Nanobody design against thioredoxin

The nanobody covered the surface of thioredoxin around its active-site Trp-Cys-Pro-Thr-Cys motif, along with a methionine-rich helix and a neighbouring loop that carried a phenylalanine. The patch was largely hydrophobic, with several charged side chains. All structures and binding effects here were predicted rather than measured, and may be mistaken.

Target sequence: MDLKNIENSNINLILEKNKVIILEFYTAWCPTCKMVAMALEEFEENHPEVFVLQVNADEFKDIANIYKVRTAPTILFIYHSNIYESHQGFIDVEELEEIINRIPKE

Starting nanobody: QVQLVEYGGGSVQAGGYLRLSCVASGSISSIFLMGWYRQAPGKERELVASILDSGRTYYADSVKGRFTISRDNAKNTVYLQMNSLKPEDTAVYYCAASLDRYTNELYWGQGTQVTVSS

Modelled complex:
């Protein structure tokens, strides 16, 4: 889901309502970001417990600054509203699976 | 220092085909991503297709099923086979490359004109 499509762009509500979040920062000109978006779409099909949120870093510069995002793509793995792991650059489905499997199951 | 040069542009009738190529040269150990952008007069530049060193591809919806991107990693060359060409494909086509998977910095070619007449 893209943050621009969420009412009032309310990222805090998403953080409150979802235990496990993948937060992906992208830019419009980024060809690697298109590859990551495809991997995230594939990942989502098998992981309904994980909320995938995509943020255009140029449209939401304040949010990108809060998370200290310097480059795109940047992927943040969030557990109970806190960053569990950060990844810069390309990531595929196998790597997404590996990181999510390390997050505590409660 | 990386230089990208496009080849294969030209004029064709609608329904025709063209094959573009782009050769990267300079101080290069490897290229992570290569791709094609296009820009029609009065419009913004748009991503057409891209390909990773692994062979994984992306296509814009407007070209899916008609265009095929491929690369030869040994020659640092990317190709775009353009089939079933339409007048709306008329644009300057730019080659682009990124050297590593960690940043989104792109090297650009000078562009090659593709003109599709009805």
């Amino acid at each position: 889901m893209d943050l621009k499509n969420i009412e009032n762009s309310n990222i805090n509500l998403i953080l409150e309502k979802n235990k496990v979040i993948i937060l992906e920062f992208y830019t419009a000109w980024c060809p690697t970001c298109k590859m990551v978006a495809m991997a995230l779409e594939e990942f989502e099909e098998n992981h309904p417990e994980v909320f995938v949120l995509q943020v255009n870093a140029d449209e939401f510069k304040d949010i990108a600054n809060i998370y200290k995002v310097r480059t795109a793509p940047t992927i943040l793995f969030i557990y109970h509203s806190n960053i569990y792991e950060s990844h810069q650059g390309f990531i595929d489905v196998e790597e997404l699976e590996e990181i999510i499997n390390r997050i505590p199951k409660e | 220092q990386v230089q990208l040069v496009e080849y294969g542009g030209g004029s064709v009738q609608a329904g025709g085909y063209l094959r573009l190529s782009c050769v990267a040269s300079g101080s290069i150990s490897s290229i992570f991503l290569m791709g094609w952008y296009r820009q029609a007069p009065g419009k913004e530049r748009e991503l057409v297709a891209s390909i990773l060193d692994s062979g994984r591809t992306y296509y814009a919806d407007s070209v899916k099923g008609r265009f095929t991107i491929s690369r030869d990693n040994a020659k640092n060359t990317v190709y775009l086979q353009m089939n079933s060409l339409k007048p709306e494909d008329t644009a300057v086509y730019y080659c682009a490359a990124s050297l590593d998977r960690y940043t989104n910095e792109l090297y650009w070619g000078q562009g090659t004109q593709v003109t599709v007449s009805s």

Numbering ran sequentially along each chain, without an antibody scheme. Initially, the binder's framework met target Trp29, Pro31 and Lys34, CDR2 lay against the helix, and all three CDRs reached target Phe90. Each candidate was made from and compared with the baseline, the best design so far.

1. With Y58R + Y102L, the modelled interface deteriorated sharply. In CDR2, Tyr58 had rested against target Lys34, Met35 and Met38, while Tyr102 in CDR3 only grazed target Gln88 and Gly89. The candidate could not be placed reliably, so there were no new contacts to explain the result.

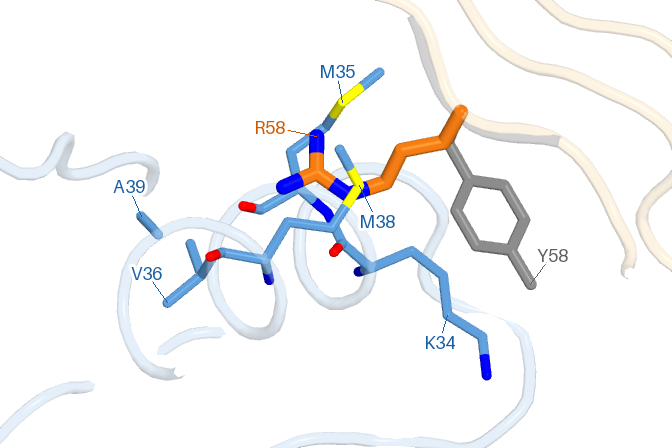
Y58R overlaid on the earlier pose near target Lys34, Met35 and Met38, with the old side chain gray, the new one orange and target residues blue. Throughout, dashed lines are the polar contacts of just the one model drawn; the discussion ignores those that don't recur across predictions.

2. S50L + I51R improved the modelled interface. In CDR2, Ser50 had hardly reached target Pro31 and Met35, whereas leucine packed against both, plausibly filling a hydrophobic gap. Arg51 made no stable target contact. Binder Arg56 gained a salt bridge to target Asp92, although binder Tyr37 lost its hydrogen bond to the target Trp29 backbone. Both mutations entered the baseline.

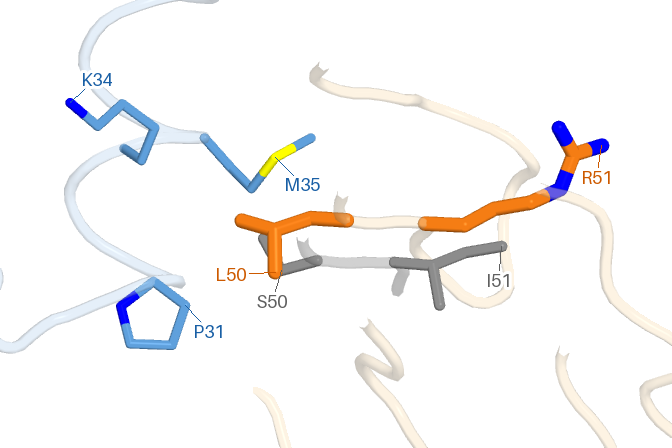
S50L + I51R beside target Pro31, Lys34 and Met35.

3. The modelled interface deteriorated greatly with L33G + R101K. Glycine removed the CDR1 contact with target Pro31. In CDR3, Lys101 kept the backbone-to-backbone hydrogen bond with target Phe90 and formed a salt bridge to target Glu95, but lacked arginine's additional bond to the Phe90 backbone. Binder Trp108 also left target Trp29. Any of these losses could have mattered.

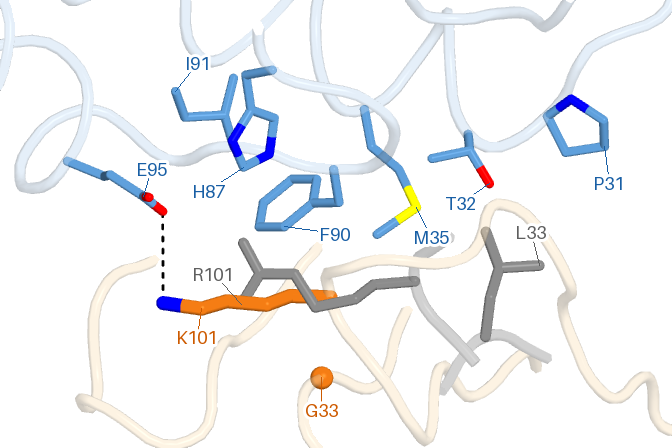
L33G + R101K with target Pro31, Phe90 and Glu95.

4. F32I + R101V caused a large deterioration of the modelled interface. Binder Phe32 and Arg101 had both lain against target Phe90, with the arginine also hydrogen-bonded to its backbone. Shorter, branched side chains may have held that loop poorly, but no dependable pose emerged to show this.

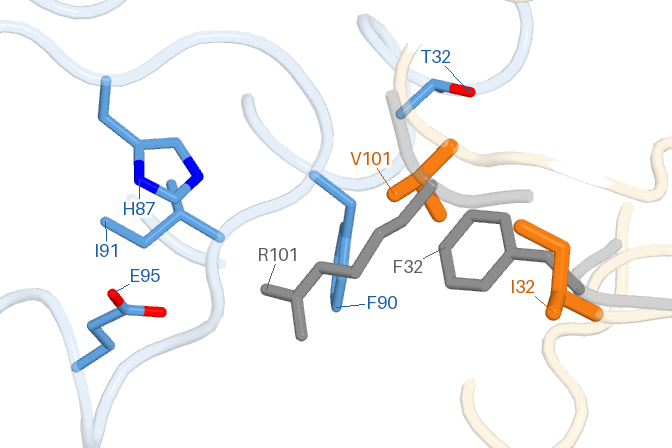
F32I + R101V near target Thr32, Phe90 and Glu95.

5. Under L50F + L52Y, the modelled interface deteriorated. Binder Phe50 kept target Pro31 but lost Met35, and Tyr52 hydrogen-bonded to the target Pro31 backbone while giving up Phe90. The salt bridge from binder Arg56 to target Asp92 also disappeared. The paired rings probably fitted between helix and loop less well than the leucines.

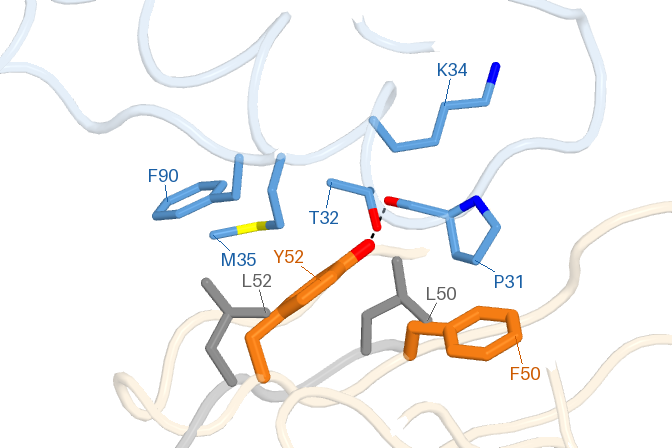
L50F + L52Y alongside target Pro31, Met35 and Phe90.

6. L33W + R56Q made the modelled interface deteriorate markedly. Binder Trp33 stayed on target Pro31 and added a hydrogen bond to target Thr32. In CDR2, neutral Gln56 touched target Met35 but could not replace arginine's salt bridges to target Glu42 and Asp92, a loss that may have outweighed the new bond.

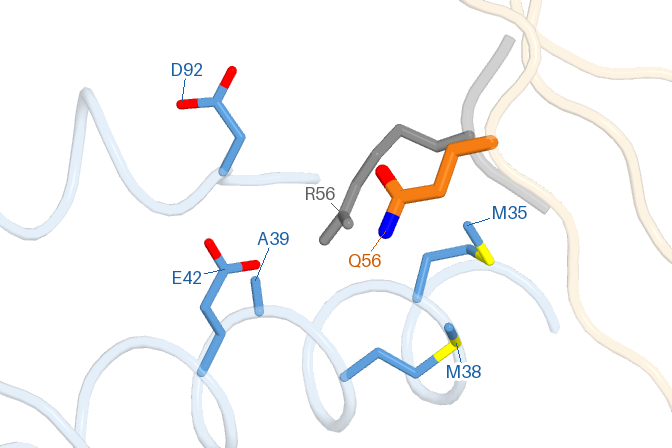
R56Q with target Met35, Glu42 and Asp92.

7. For F32L + Y58R, the modelled interface deteriorated. Binder Leu32 still met target Phe90, though without an aromatic ring. Binder Arg58 hydrogen-bonded to the target Lys34 backbone and exchanged Met38 for Met35. Other contacts were gained too, so the contacts alone did not explain the decline.

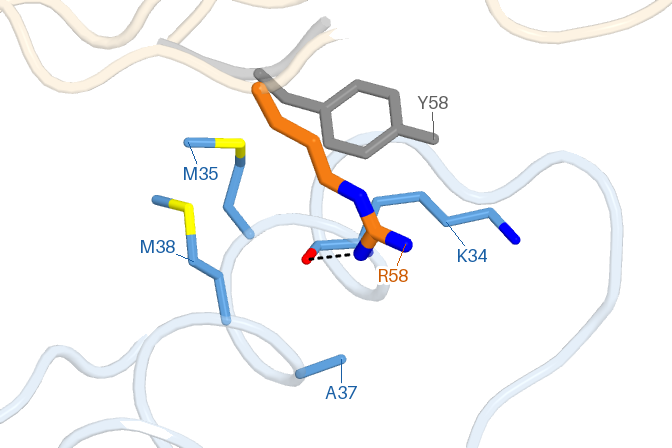
Y58R beside target Lys34, Met35 and Met38.

8. A steep deterioration of the modelled interface followed L33K + Y58F, and the binding pose was uncertain. Binder Leu33 had covered target Pro31, and Tyr58 had met target Lys34 and Met38. A charge beside the nonpolar proline may have been costly, but its effect could not be separated from loss of the tyrosine hydroxyl.

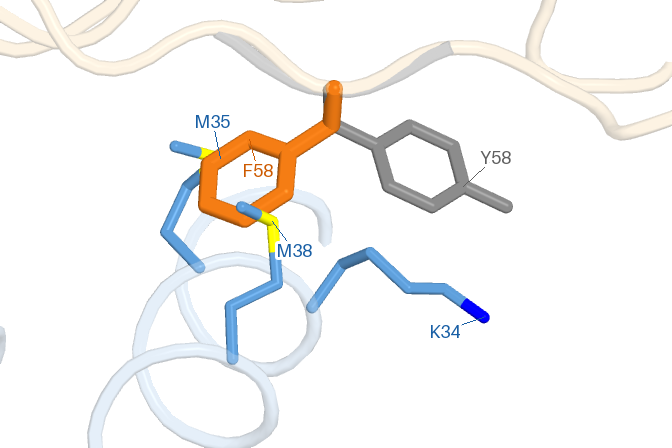
Y58F overlaid on the earlier pose, with target Lys34, Met35 and Met38.

9. With L50V + N104R, the modelled interface deteriorated severely. The shorter Val50 kept target Met35 but lost Pro31. In CDR3, Asn104 had brushed target Cys30 and Ala72, whereas arginine reached Thr71. The nanobody shifted, separating its Leu33 from target Pro31 and its Tyr37 from target Trp29, which suggested a wider disturbance of the hydrophobic fit.

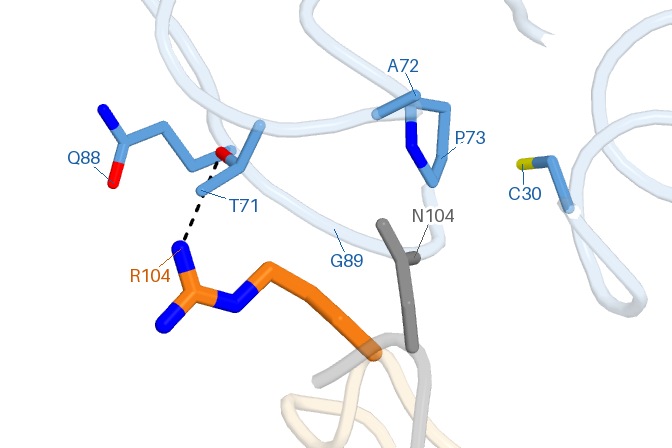
N104R near target Cys30, Thr71 and Ala72.

10. The modelled interface deteriorated sharply with L33F + R56Q. Binder Phe33 contacted target Pro31 and Thr32, while Gln56 again lacked the salt bridges to target Glu42 and Asp92. The resemblance to candidate 6 pointed to the missing charge, although both candidates also put a bulky ring at binder position 33.

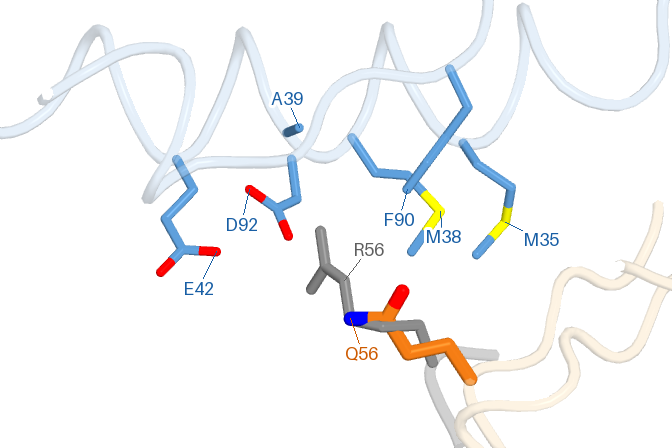
R56Q among target Met35, Met38, Glu42 and Asp92.

11. L52F + T57S led to a large deterioration of the modelled interface, leaving no trustworthy pose. Binder Leu52 had spanned target Met35 and Phe90, while Thr57 only skimmed the target helix. As in candidate 5, a ring at position 52 may have been too bulky.

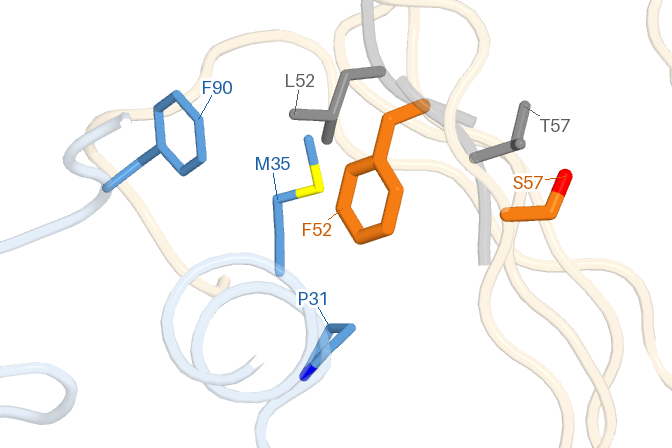
L52F + T57S near target Pro31, Met35 and Phe90.

12. With Y58N + L106F, the modelled interface improved. Binder Asn58 hydrogen-bonded to the target Lys34 backbone and nestled against Met35 and Met38. In CDR3, Phe106 covered target Cys30 as well as Pro31. Framework Tyr37 and Arg45 gained hydrogen bonds to target Trp29. A compact amide on the helix and a broader ring at the active site may both have helped, and the pair joined the baseline.

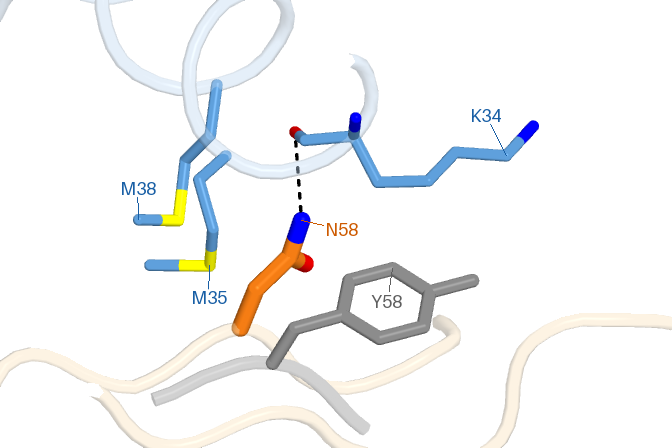
Y58N beside target Lys34, Met35 and Met38.

13. N58Y + R101K made the modelled interface deteriorate greatly. Restoring binder Tyr58 removed the hydrogen bond to target Lys34, and Lys101 again lacked arginine's extra bond to the target Phe90 backbone. Binder Arg45 also lost its bond to target Trp29. Retaining a positive charge at 101 apparently did not offset these losses.

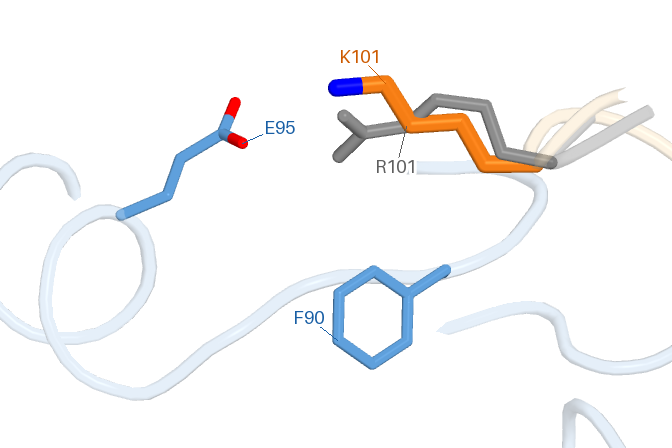
R101K with target Phe90 and Glu95.

14. After N58A + F106P, the modelled interface deteriorated steeply. Binder Ala58 still touched target Met35 and Met38 but made no hydrogen bond to Lys34, and Pro106 kept target Pro31 without Cys30. Binder Tyr37 lost its bond to target Trp29. Much of what candidate 12 had added was thus undone.

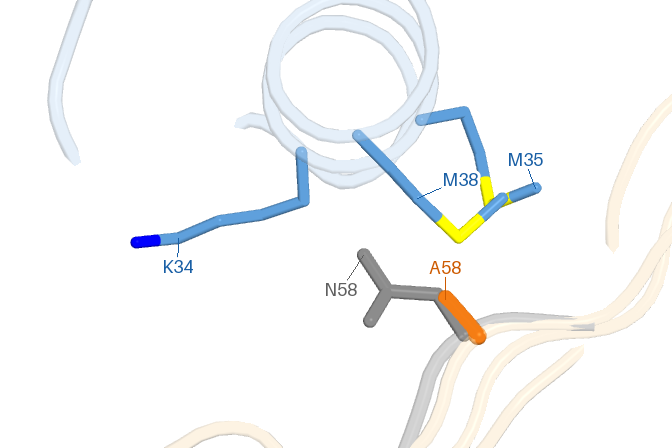
N58A near target Lys34, Met35 and Met38.

15. F32Y + L52E brought a severe deterioration of the modelled interface. Binder Tyr32 remained on target Phe90, but Glu52 retained only target Met35, and binder Arg56 parted from target Asp92. A carboxylate probably suited this hydrophobic site poorly and may have disturbed the salt bridge.

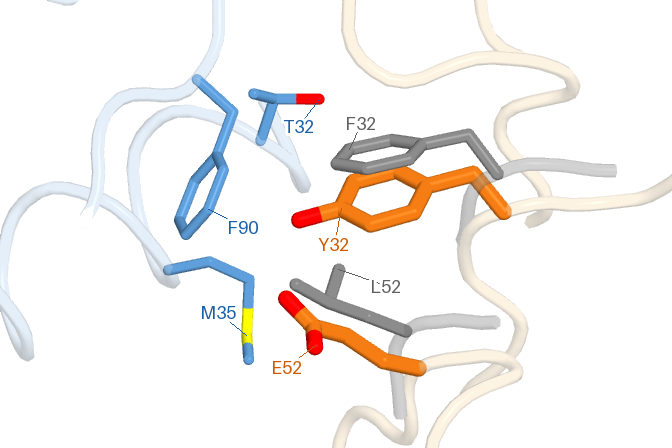
F32Y + L52E with target Thr32, Met35 and Phe90.

16. The modelled interface deteriorated markedly with R101I + F106Y. Binder Ile101 touched target Phe90 without hydrogen-bonding to it. Binder Tyr106 added hydrogen bonds to target Thr32, but framework Tyr37 lost its hold on target Trp29. The new polar contacts seemingly could not compensate.

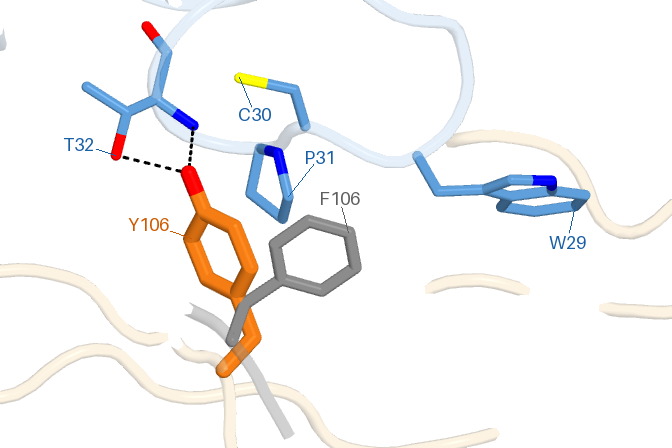
F106Y beside target Trp29, Cys30, Pro31 and Thr32.

The best design overall was candidate 12, carrying S50L + I51R + Y58N + L106F. Its interface was confidently predicted and greatly improved over the starting model.

Final nanobody: QVQLVEYGGGSVQAGGYLRLSCVASGSISSIFLMGWYRQAPGKERELVALRLDSGRTNYADSVKGRFTISRDNAKNTVYLQMNSLKPEDTAVYYCAASLDRYTNEFYWGQGTQVTVSS

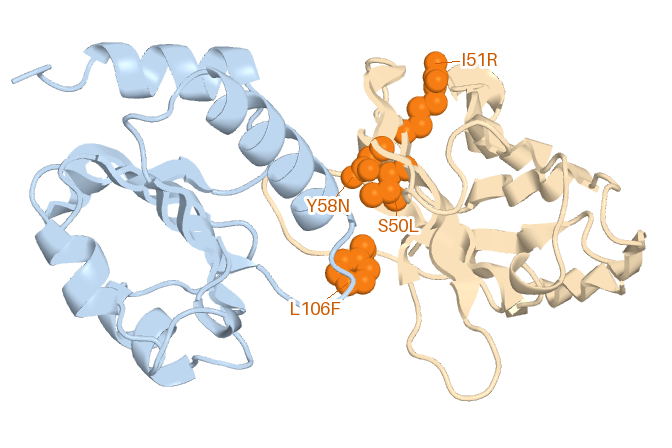
The whole final complex, with the target pale blue, the binder pale orange and side chains that differ from the start as orange spheres.

The predictions favored close hydrophobic cover of target Pro31, Met35 and Phe90, supplied by binder leucines at 33, 50 and 52 and phenylalanines at 32 and 106, with framework Tyr37, Arg45 and Trp108 around target Trp29. They also favored specific polar partners on the binder: Arg56 for target Glu42 and Asp92, Asn58 for the target Lys34 backbone, and Arg101 for the target Phe90 backbone.

Because mutations came in pairs, each positional preference remained an inference. On that basis, the binder changes to avoid were glycine, lysine or rings at 33, valine or phenylalanine at 50, rings or an acid at 52, and loss of arginine at 56 or 101. In the models, an added hydrogen bond did not by itself ensure improvement, particularly when existing packing or salt bridges were lost.